The surface this nanobody covers is a largely hydrophobic patch on an SgcJ/EcaC family oxidoreductase from Alphaproteobacteria, formed by a strand, nearby loops and one side of a helix. All structures and binding changes described here are computed, not measured in the lab.

Target: MRLARYSVPLLLLTAVVFVRSAMAQDLSPDAATRSEIFALVAAEDKAWNSGNAEEFGARVLPNVVFTNIVGMFTVGREPFLRQHRTIFSTIYKGSTNHQTVQHITLLKPDVAIVDTLSVVRGAQHVLPGIQLIDGAIHTRLEQVLVRRKDGWWVASFHNVAVNPVADQPPPTQ

Starting nanobody: QVQLVESGGGLVQVGGSLRLSCVVSGSEFVLYNVGWYRQAPGKRREMVADINFLEDIKYAGSVKGRFTISRDNAKKTSYLQMNNVKPEDTGVYYCRLSLRKTYWGQGTQVTVSS

Structure prediction before any mutation:
């Protein structure tokens, strides 16, 4: 519930209020926050689908923590970009990615976690140990986001390949 | 079924240059880490350079700045460019392909002479 800024002869007694007590509560993302995070995810898909690593990493922090689907681990924007430039020119050249947002957790007004199911189609090569589901690579991607004045930024990018034995349909939106 | 064939070895003068090639067949080359190793007579085989499938590169300290490793995934080939060679670079150079298993080539001899 959003409080309108009115001087009500208050509190109307009362009725409607708030402020303060009110509401502590539920740190669910509001529509604007959800829209911003969905836009970040959509921009990642667009960048992947055009093979553009610089755009794919446009919103990662300088000290982003990155784990890829085979468990390689890096810290920093440059190794994140380098890895994506390489996979977009080699094993995933010409592939497409589609992410479905499965959950957004708002830890603080300026700290969120977004969890997506990612489906990569058209990979030219599949790494050993990765099993395809319906001809595609499925992953669960978790991103820790921090809000700055110019929007949300990725602090952690942690990906996991879905094994067909554990595959489940995404939650209802 | 995986085969690695090194070539480009031979005699080279101190301070000269040589380019080694490793051609790979029977694999999805792009997925593999590729390494160059060398063995001098009476010595253990040692790493010279490595390039992983994400093209991160490592060099032995003794060759850094003089040797350059590269890969051409379309030709399934790795190259080792050896510049400013020294007598201690003499040995048999092996290509190594690694993922779950490790494969070695037959080796190519490099001899540095004055």
């Amino acid at each position: 519930m959003r409080l309108a800024r009115y001087s009500v002869p208050l509190l109307l007694l009362t009725a409607v209020v708030f402020v303060r007590s009110a509401m502590a509560q539920d740190l669910s993302p509001d529509a604007a926050t959800r829209s911003e995070i969905f836009a970040l995810v959509a921009a990642e898909d667009k960048a992947w689908n055009s093979g553009n690593a610089e755009e794919f990493g446009a919103r990662v922090l300088p000290n982003v923590v990155f784990t890829n689907i085979v468990g390689m681990f890096t810290v920093g924007r440059e190794p994140f970009l380098r890895q994506h430039r390489t996979i977009f020119s080699t094993i995933y050249k010409g592939s497409t990615n589609h992410q479905t947002v499965q959950h957004i957790t708002l830890l603080k007004p300026d700290v969120a976690i977004v969890d997506t199911l990612s489906v990569v189609r058209g990979a030219q090569h599949v790494l050993p140990g990765i099993q395809l589901i319906d001809g595609a690579i499925h992953t669960r991607l978790e991103q820790v986001l921090v809000r700055r004045k110019d929007g949300w930024w990725v602090a952690s990018f942690h990906n996991v390949a879905v094994n067909p034995v554990a595959d489940q349909p995404p939650p209802t939106q | 079924q995986v085969q690695l064939v090194e070539s480009g070895g031979g005699l080279v003068q101190v301070g000269g240059s040589l380019r080694l090639s490793c051609v790979v067949s029977g694999s999805e080359f792009v997925l593999y880490n590729v390494g160059w190793y060398r063995q001098a007579p009476g010595k253990r085989r040692e790493m010279v350079a490595d390039i992983n499938f994400l093209e991160d590169i490592k060099y032995a300290g003794s060759v850094k700045g003089r040797f350059t490793i590269s890969r051409d995934n379309a030709k399934k080939t790795s190259y080792l460019q050896m510049n400013n060679v020294k007598p201690e670079d003499t040995g048999v150079y092996y290509c190594r392909l690694s993922l779950r298993k490790t494969y070695w080539g037959q080796g190519t001899q490099v001899t540095v002479s004055s």

Residues are numbered sequentially along each chain, without an antibody scheme. At the start, the binder's V30 and L31 in CDR1 together meet the target's T90, I91, H125 and L127. In CDR2, F53 and L54 cover target M72, while D56 forms a salt bridge with target R82. L99 in CDR3 rests against target P128. Substitutions are always in the binder, and each candidate is made from, and compared with, the best design so far.

## Candidate 1

Q: What happens when L31R, L54I and L99I are made together?

A: Predicted binding is reduced, and the starting design stays. The leucines met target H125 and L127 (from position 31), M72 and Q83 (from 54), and P128 (from 99). The candidate has no reliable modelled placement. A charge beside L127 or the altered branching could be responsible.

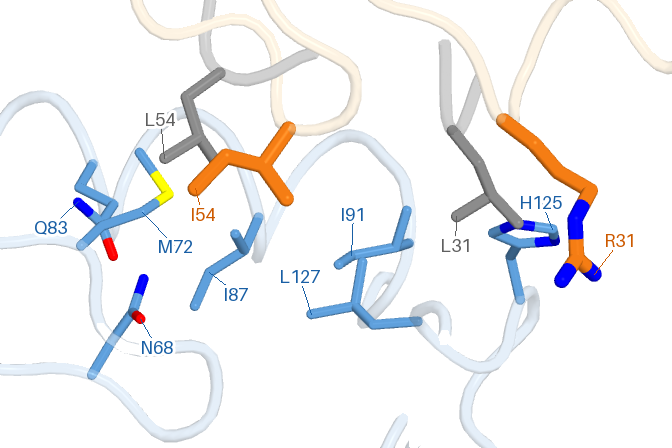
L54I and L31R near target M72, Q83, H125 and L127, with old side chains gray, new ones orange and target residues blue. Each close-up shows one of several predicted models, with close polar atoms joined by dashes; the text counts only contacts that most of the models share.

## Candidate 2

Q: Can the smaller side chain of F53L stand in for the CDR2 ring?

A: The substitution is computed to be unfavorable and is dropped. F53 lay against target M72 and L127, whereas the leucine version cannot be positioned with confidence. Hydrophobicity alone is apparently not enough here.

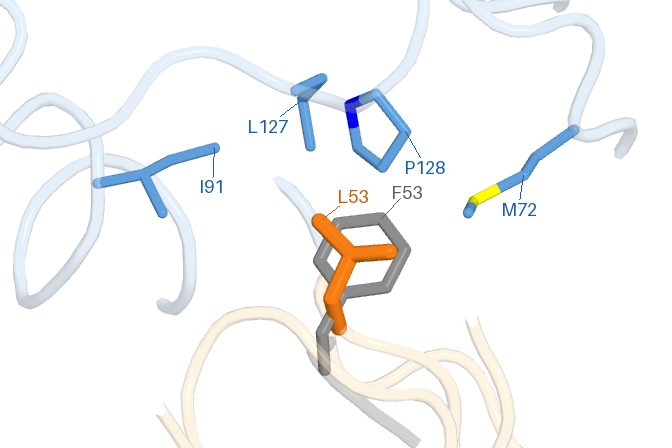
F53L near target M72, I91, L127 and P128.

## Candidate 3

Q: How do V30I and L31V, one larger and one smaller, affect CDR1?

A: They are predicted to stabilize the complex, and both are carried forward. I30 keeps target I91 and H125 but loses T90, while V31 adds P128 to H125 and L127. Elsewhere, binder Y32 gains P128, and F53 gains V70 and I91. The pair may let the loops settle more closely over the hydrophobic patch.

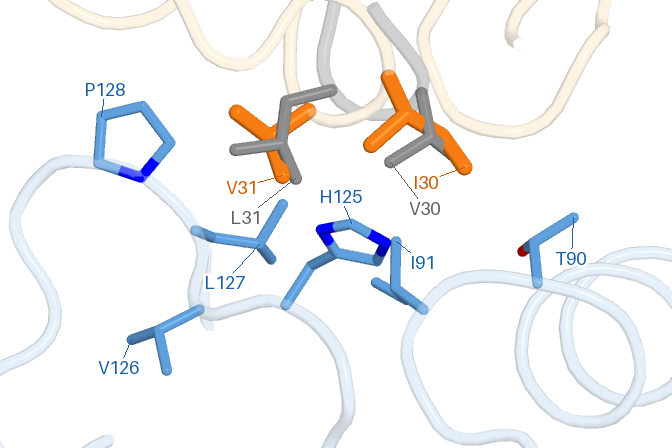
L31V and V30I near target T90, I91, H125, L127 and P128.

## Candidate 4

Q: What follows from changing two aromatic residues with Y32T and F53W?

A: The predicted effect is strongly negative, so neither is kept. Y32 touched target P128, and F53 sat among V70, M72, I91 and L127. No trustworthy binding arrangement emerges. Threonine may be too short to reach the proline, or tryptophan too bulky for its site.

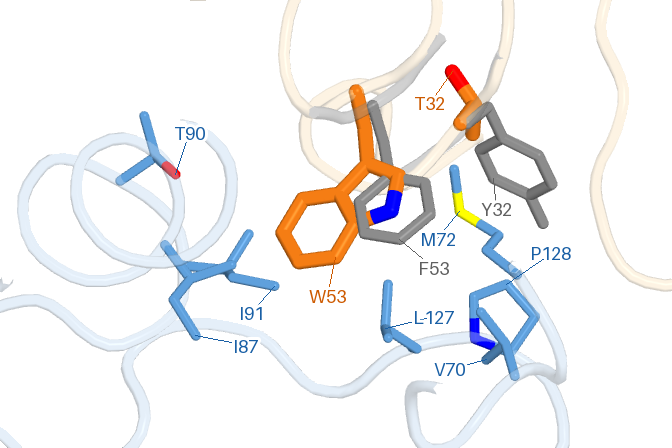
F53W and Y32T, laid onto the earlier design's pose, near target V70, M72, I91, L127 and P128.

## Candidate 5

Q: Do the conservative substitutions I30V, V31I and E55D matter?

A: Predicted binding is greatly reduced, and all are discarded. V30 trades target I91 for T90, and I31 retains only H125. Binder Y32 loses P128, and F53 loses V70. In CDR2, D55 adds a hydrogen bond to T86, which E55 already touched, but this seems not to offset the lost hydrophobic contacts.

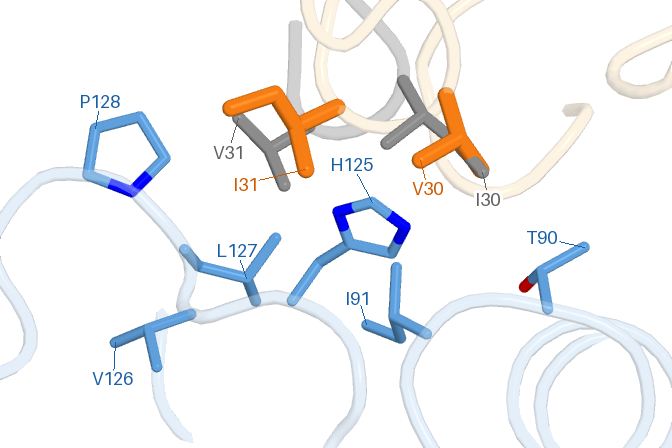
V31I and I30V near target T90, I91, H125, L127 and P128.

## Candidate 6

Q: How does the design respond to I30Y, F53I and D56E?

A: The combination is computed to be highly unfavorable and is set aside. It puts a large ring where I30 met target I91 and H125, removes the ring at 53, and lengthens the acid paired with R82. Any of these could disturb the fit, and the modelled placement is too uncertain to say which.

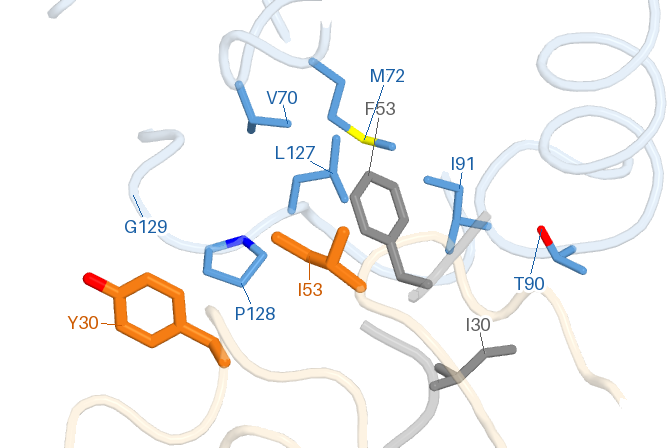
F53I and I30Y near target V70, M72, T90, I91 and L127.

## Candidate 7

Q: What do V31M in CDR1 and R100N in CDR3 bring?

A: They are predicted to destabilize the complex severely and are not retained. Both V31 and R100 touched target P128, and the candidate finds no dependable position. Methionine may crowd the loop that compact valine fitted, though the shorter asparagine could also contribute.

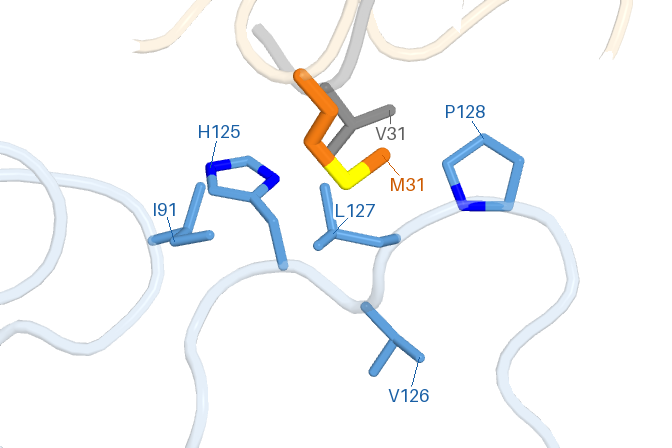
V31M near target H125, V126, L127 and P128.

## Candidate 8

Q: What is the effect of the polar substitutions I30Q, Y32K and F53E?

A: The predicted effect is heavily negative, and the best design so far stands. The old side chains covered a mostly nonpolar surface, including target V70, M72, I91, L127 and P128. New contacts cannot be reliably assigned, but burying an amide and charged groups there would probably cost hydration with little in return.

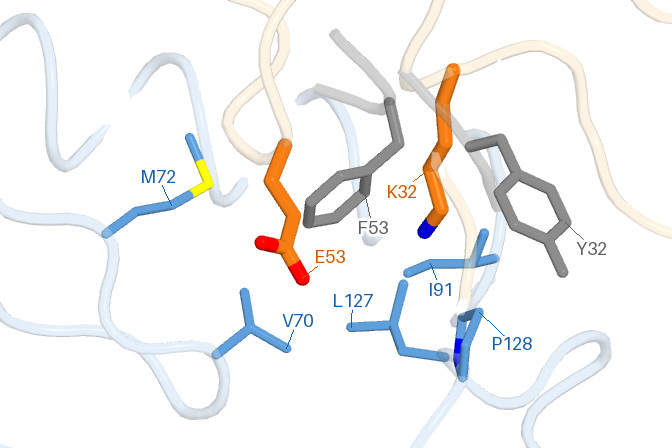
F53E and Y32K, laid onto the earlier design's pose, near target V70, M72, I91, L127 and P128.

## Candidate 9

Q: Does shortening a CDR1 acid with E28D make a difference?

A: Predicted binding is improved, and D28 is adopted. E28 hydrogen-bonded to target H125; D28 keeps that bond and also nestles against the histidine. The shorter, less flexible side chain probably holds the same charge in a snugger arrangement.

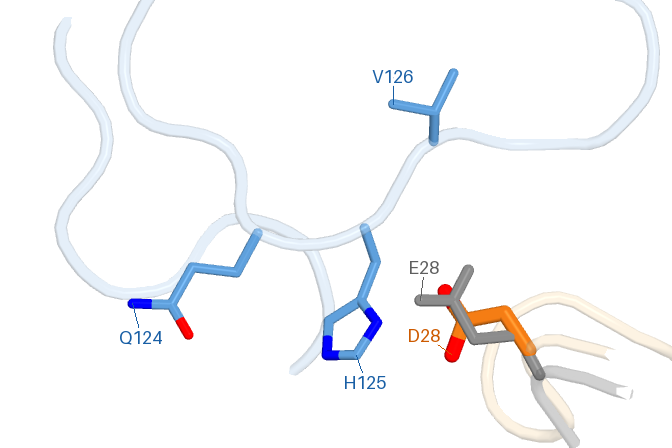
E28D near target Q124, H125 and V126.

## Candidate 10

Q: How does F53L fare with the current CDR1?

A: It is computed to be very unfavorable, so F53 remains. Leucine still meets target M72 and L127 but loses V70 and I91. This lone substitution suggests that the ring's breadth is needed to span the hydrophobic patch.

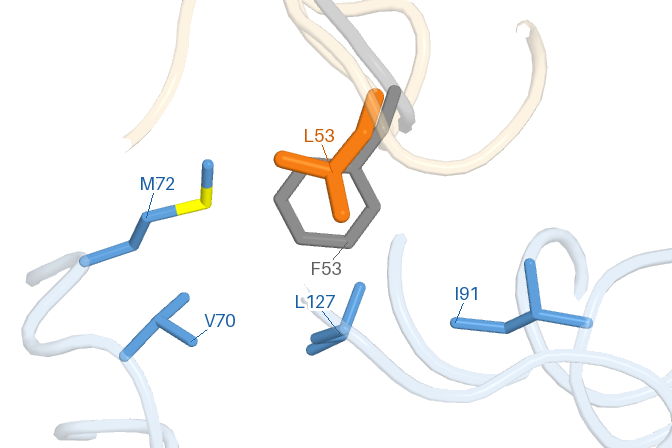
F53L near target V70, M72, I91 and L127.

## Candidate 11

Q: What comes of L54V and D56Y, which face the target's helix?

A: The pair is predicted to destabilize the complex and is left behind. V54 keeps target M72 and Q83 and adds T86. Y56 lies against R82 but cannot replace the salt bridge. Losing that charge pair is a plausible cause, although the smaller valine may share responsibility.

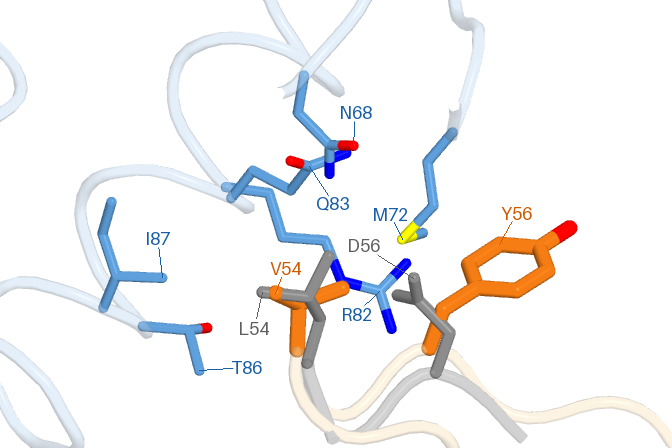
L54V and D56Y near target M72, R82, Q83 and T86.

## Candidate 12

Q: What happens when CDR3 receives L99S, R100I and T102S?

A: The predicted effect is positive, and all three are carried forward. S99 keeps target P128 but gives up the L127 contact that L99 had by this stage. I100 only grazes P128 and G129, which R100 lay against, and position 102 makes no persistent contact before or after. These thinner contacts do not explain the gain.

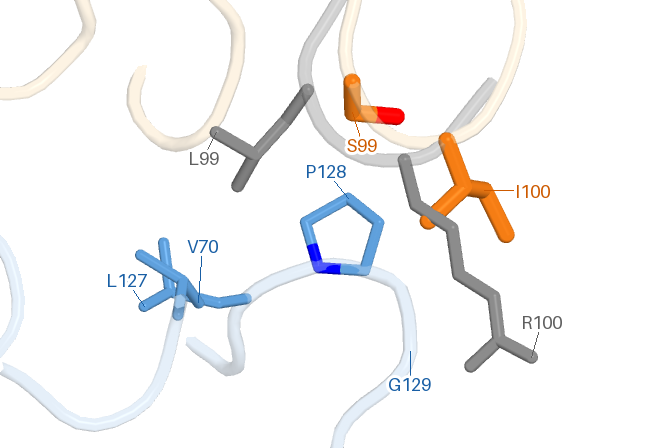
L99S and R100I near target L127, P128 and G129.

## Candidate 13

Q: How do two CDR1 glutamates, D28E and V31E, behave?

A: Predicted binding is sharply reduced, and both are rejected. E28 loses the hydrogen bond to target H125 and hardly reaches it, consistent with the earlier preference for aspartate. E31 keeps valine's neighbors, H125, L127 and P128, but brings a charge to a largely nonpolar spot. An unchanged set of neighbors can hide a likely chemical mismatch.

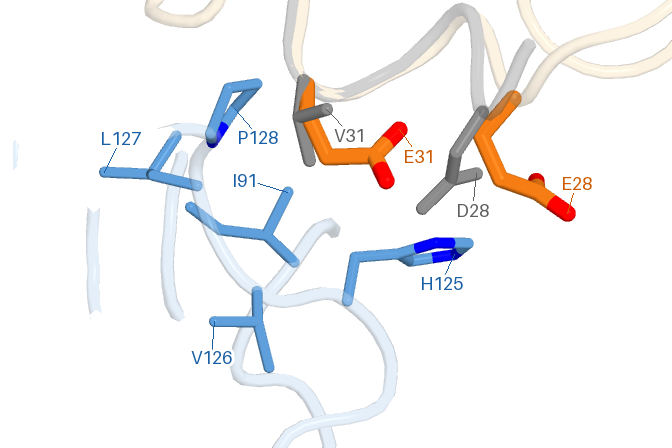
V31E and D28E near target H125, L127 and P128.

## Candidate 14

Q: What does an aromatic ring in CDR3 do, through S99Y?

A: It is computed to be unfavorable, so S99 stays. Tyrosine touches target P128 just as serine did, while binder F53 loses V70. The added bulk may nudge the binder away from its fit elsewhere.

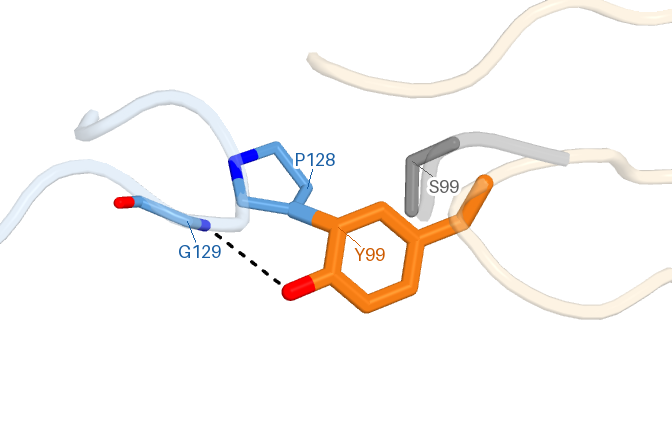
S99Y near target P128 and G129.

## Candidate 15

Q: What results from D28N and I30V in CDR1?

A: They are predicted to destabilize the complex markedly and are not adopted. N28 still hydrogen-bonds to target H125, but lacks aspartate's charge and close fit. I30 by now reaches T90, I91 and H125, whereas V30 meets only H125. Both losses may contribute.

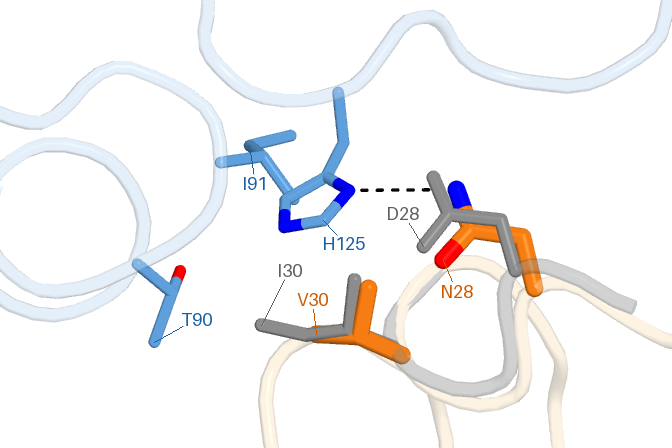
I30V and D28N near target T90, I91 and H125.

## What the target wants

The best design overall is candidate 12, which carries E28D, V30I, L31V, L99S, R100I and T102S. Its interface is modelled with confidence, and its predicted binding is greatly improved over the start.

Final nanobody: QVQLVESGGGLVQVGGSLRLSCVVSGSDFIVYNVGWYRQAPGKRREMVADINFLEDIKYAGSVKGRFTISRDNAKKTSYLQMNNVKPEDTGVYYCRLSSIKSYWGQGTQVTVSS

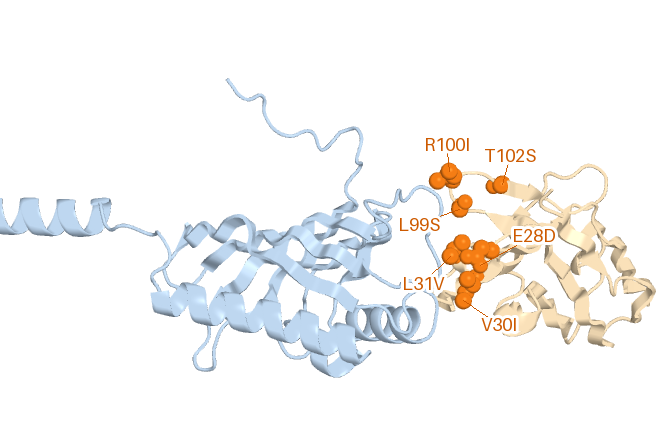
The whole final complex, with the target pale blue, the binder pale orange and side chains that differ from the start as orange spheres.

The predictions favor a closely fitted hydrophobic center. Binder F53 spans target V70, M72, I91 and L127, and L54 covers M72 and Q83. In CDR1, I30 reaches T90, I91 and H125, while compact V31 fits against H125, L127 and P128. Y32 and a small residue at 99 also meet P128. At the edges, the predictions favor short acids: D28 hydrogen-bonded to target H125, and D56 paired with target R82.

They disfavor leucine at 53, tyrosine at 99 and the longer acid at 28, each tested alone. Evidence from combined substitutions is less specific, but it argues against charges on the hydrophobic patch, shrinking I30, enlarging V31 and giving up the salt bridge to R82.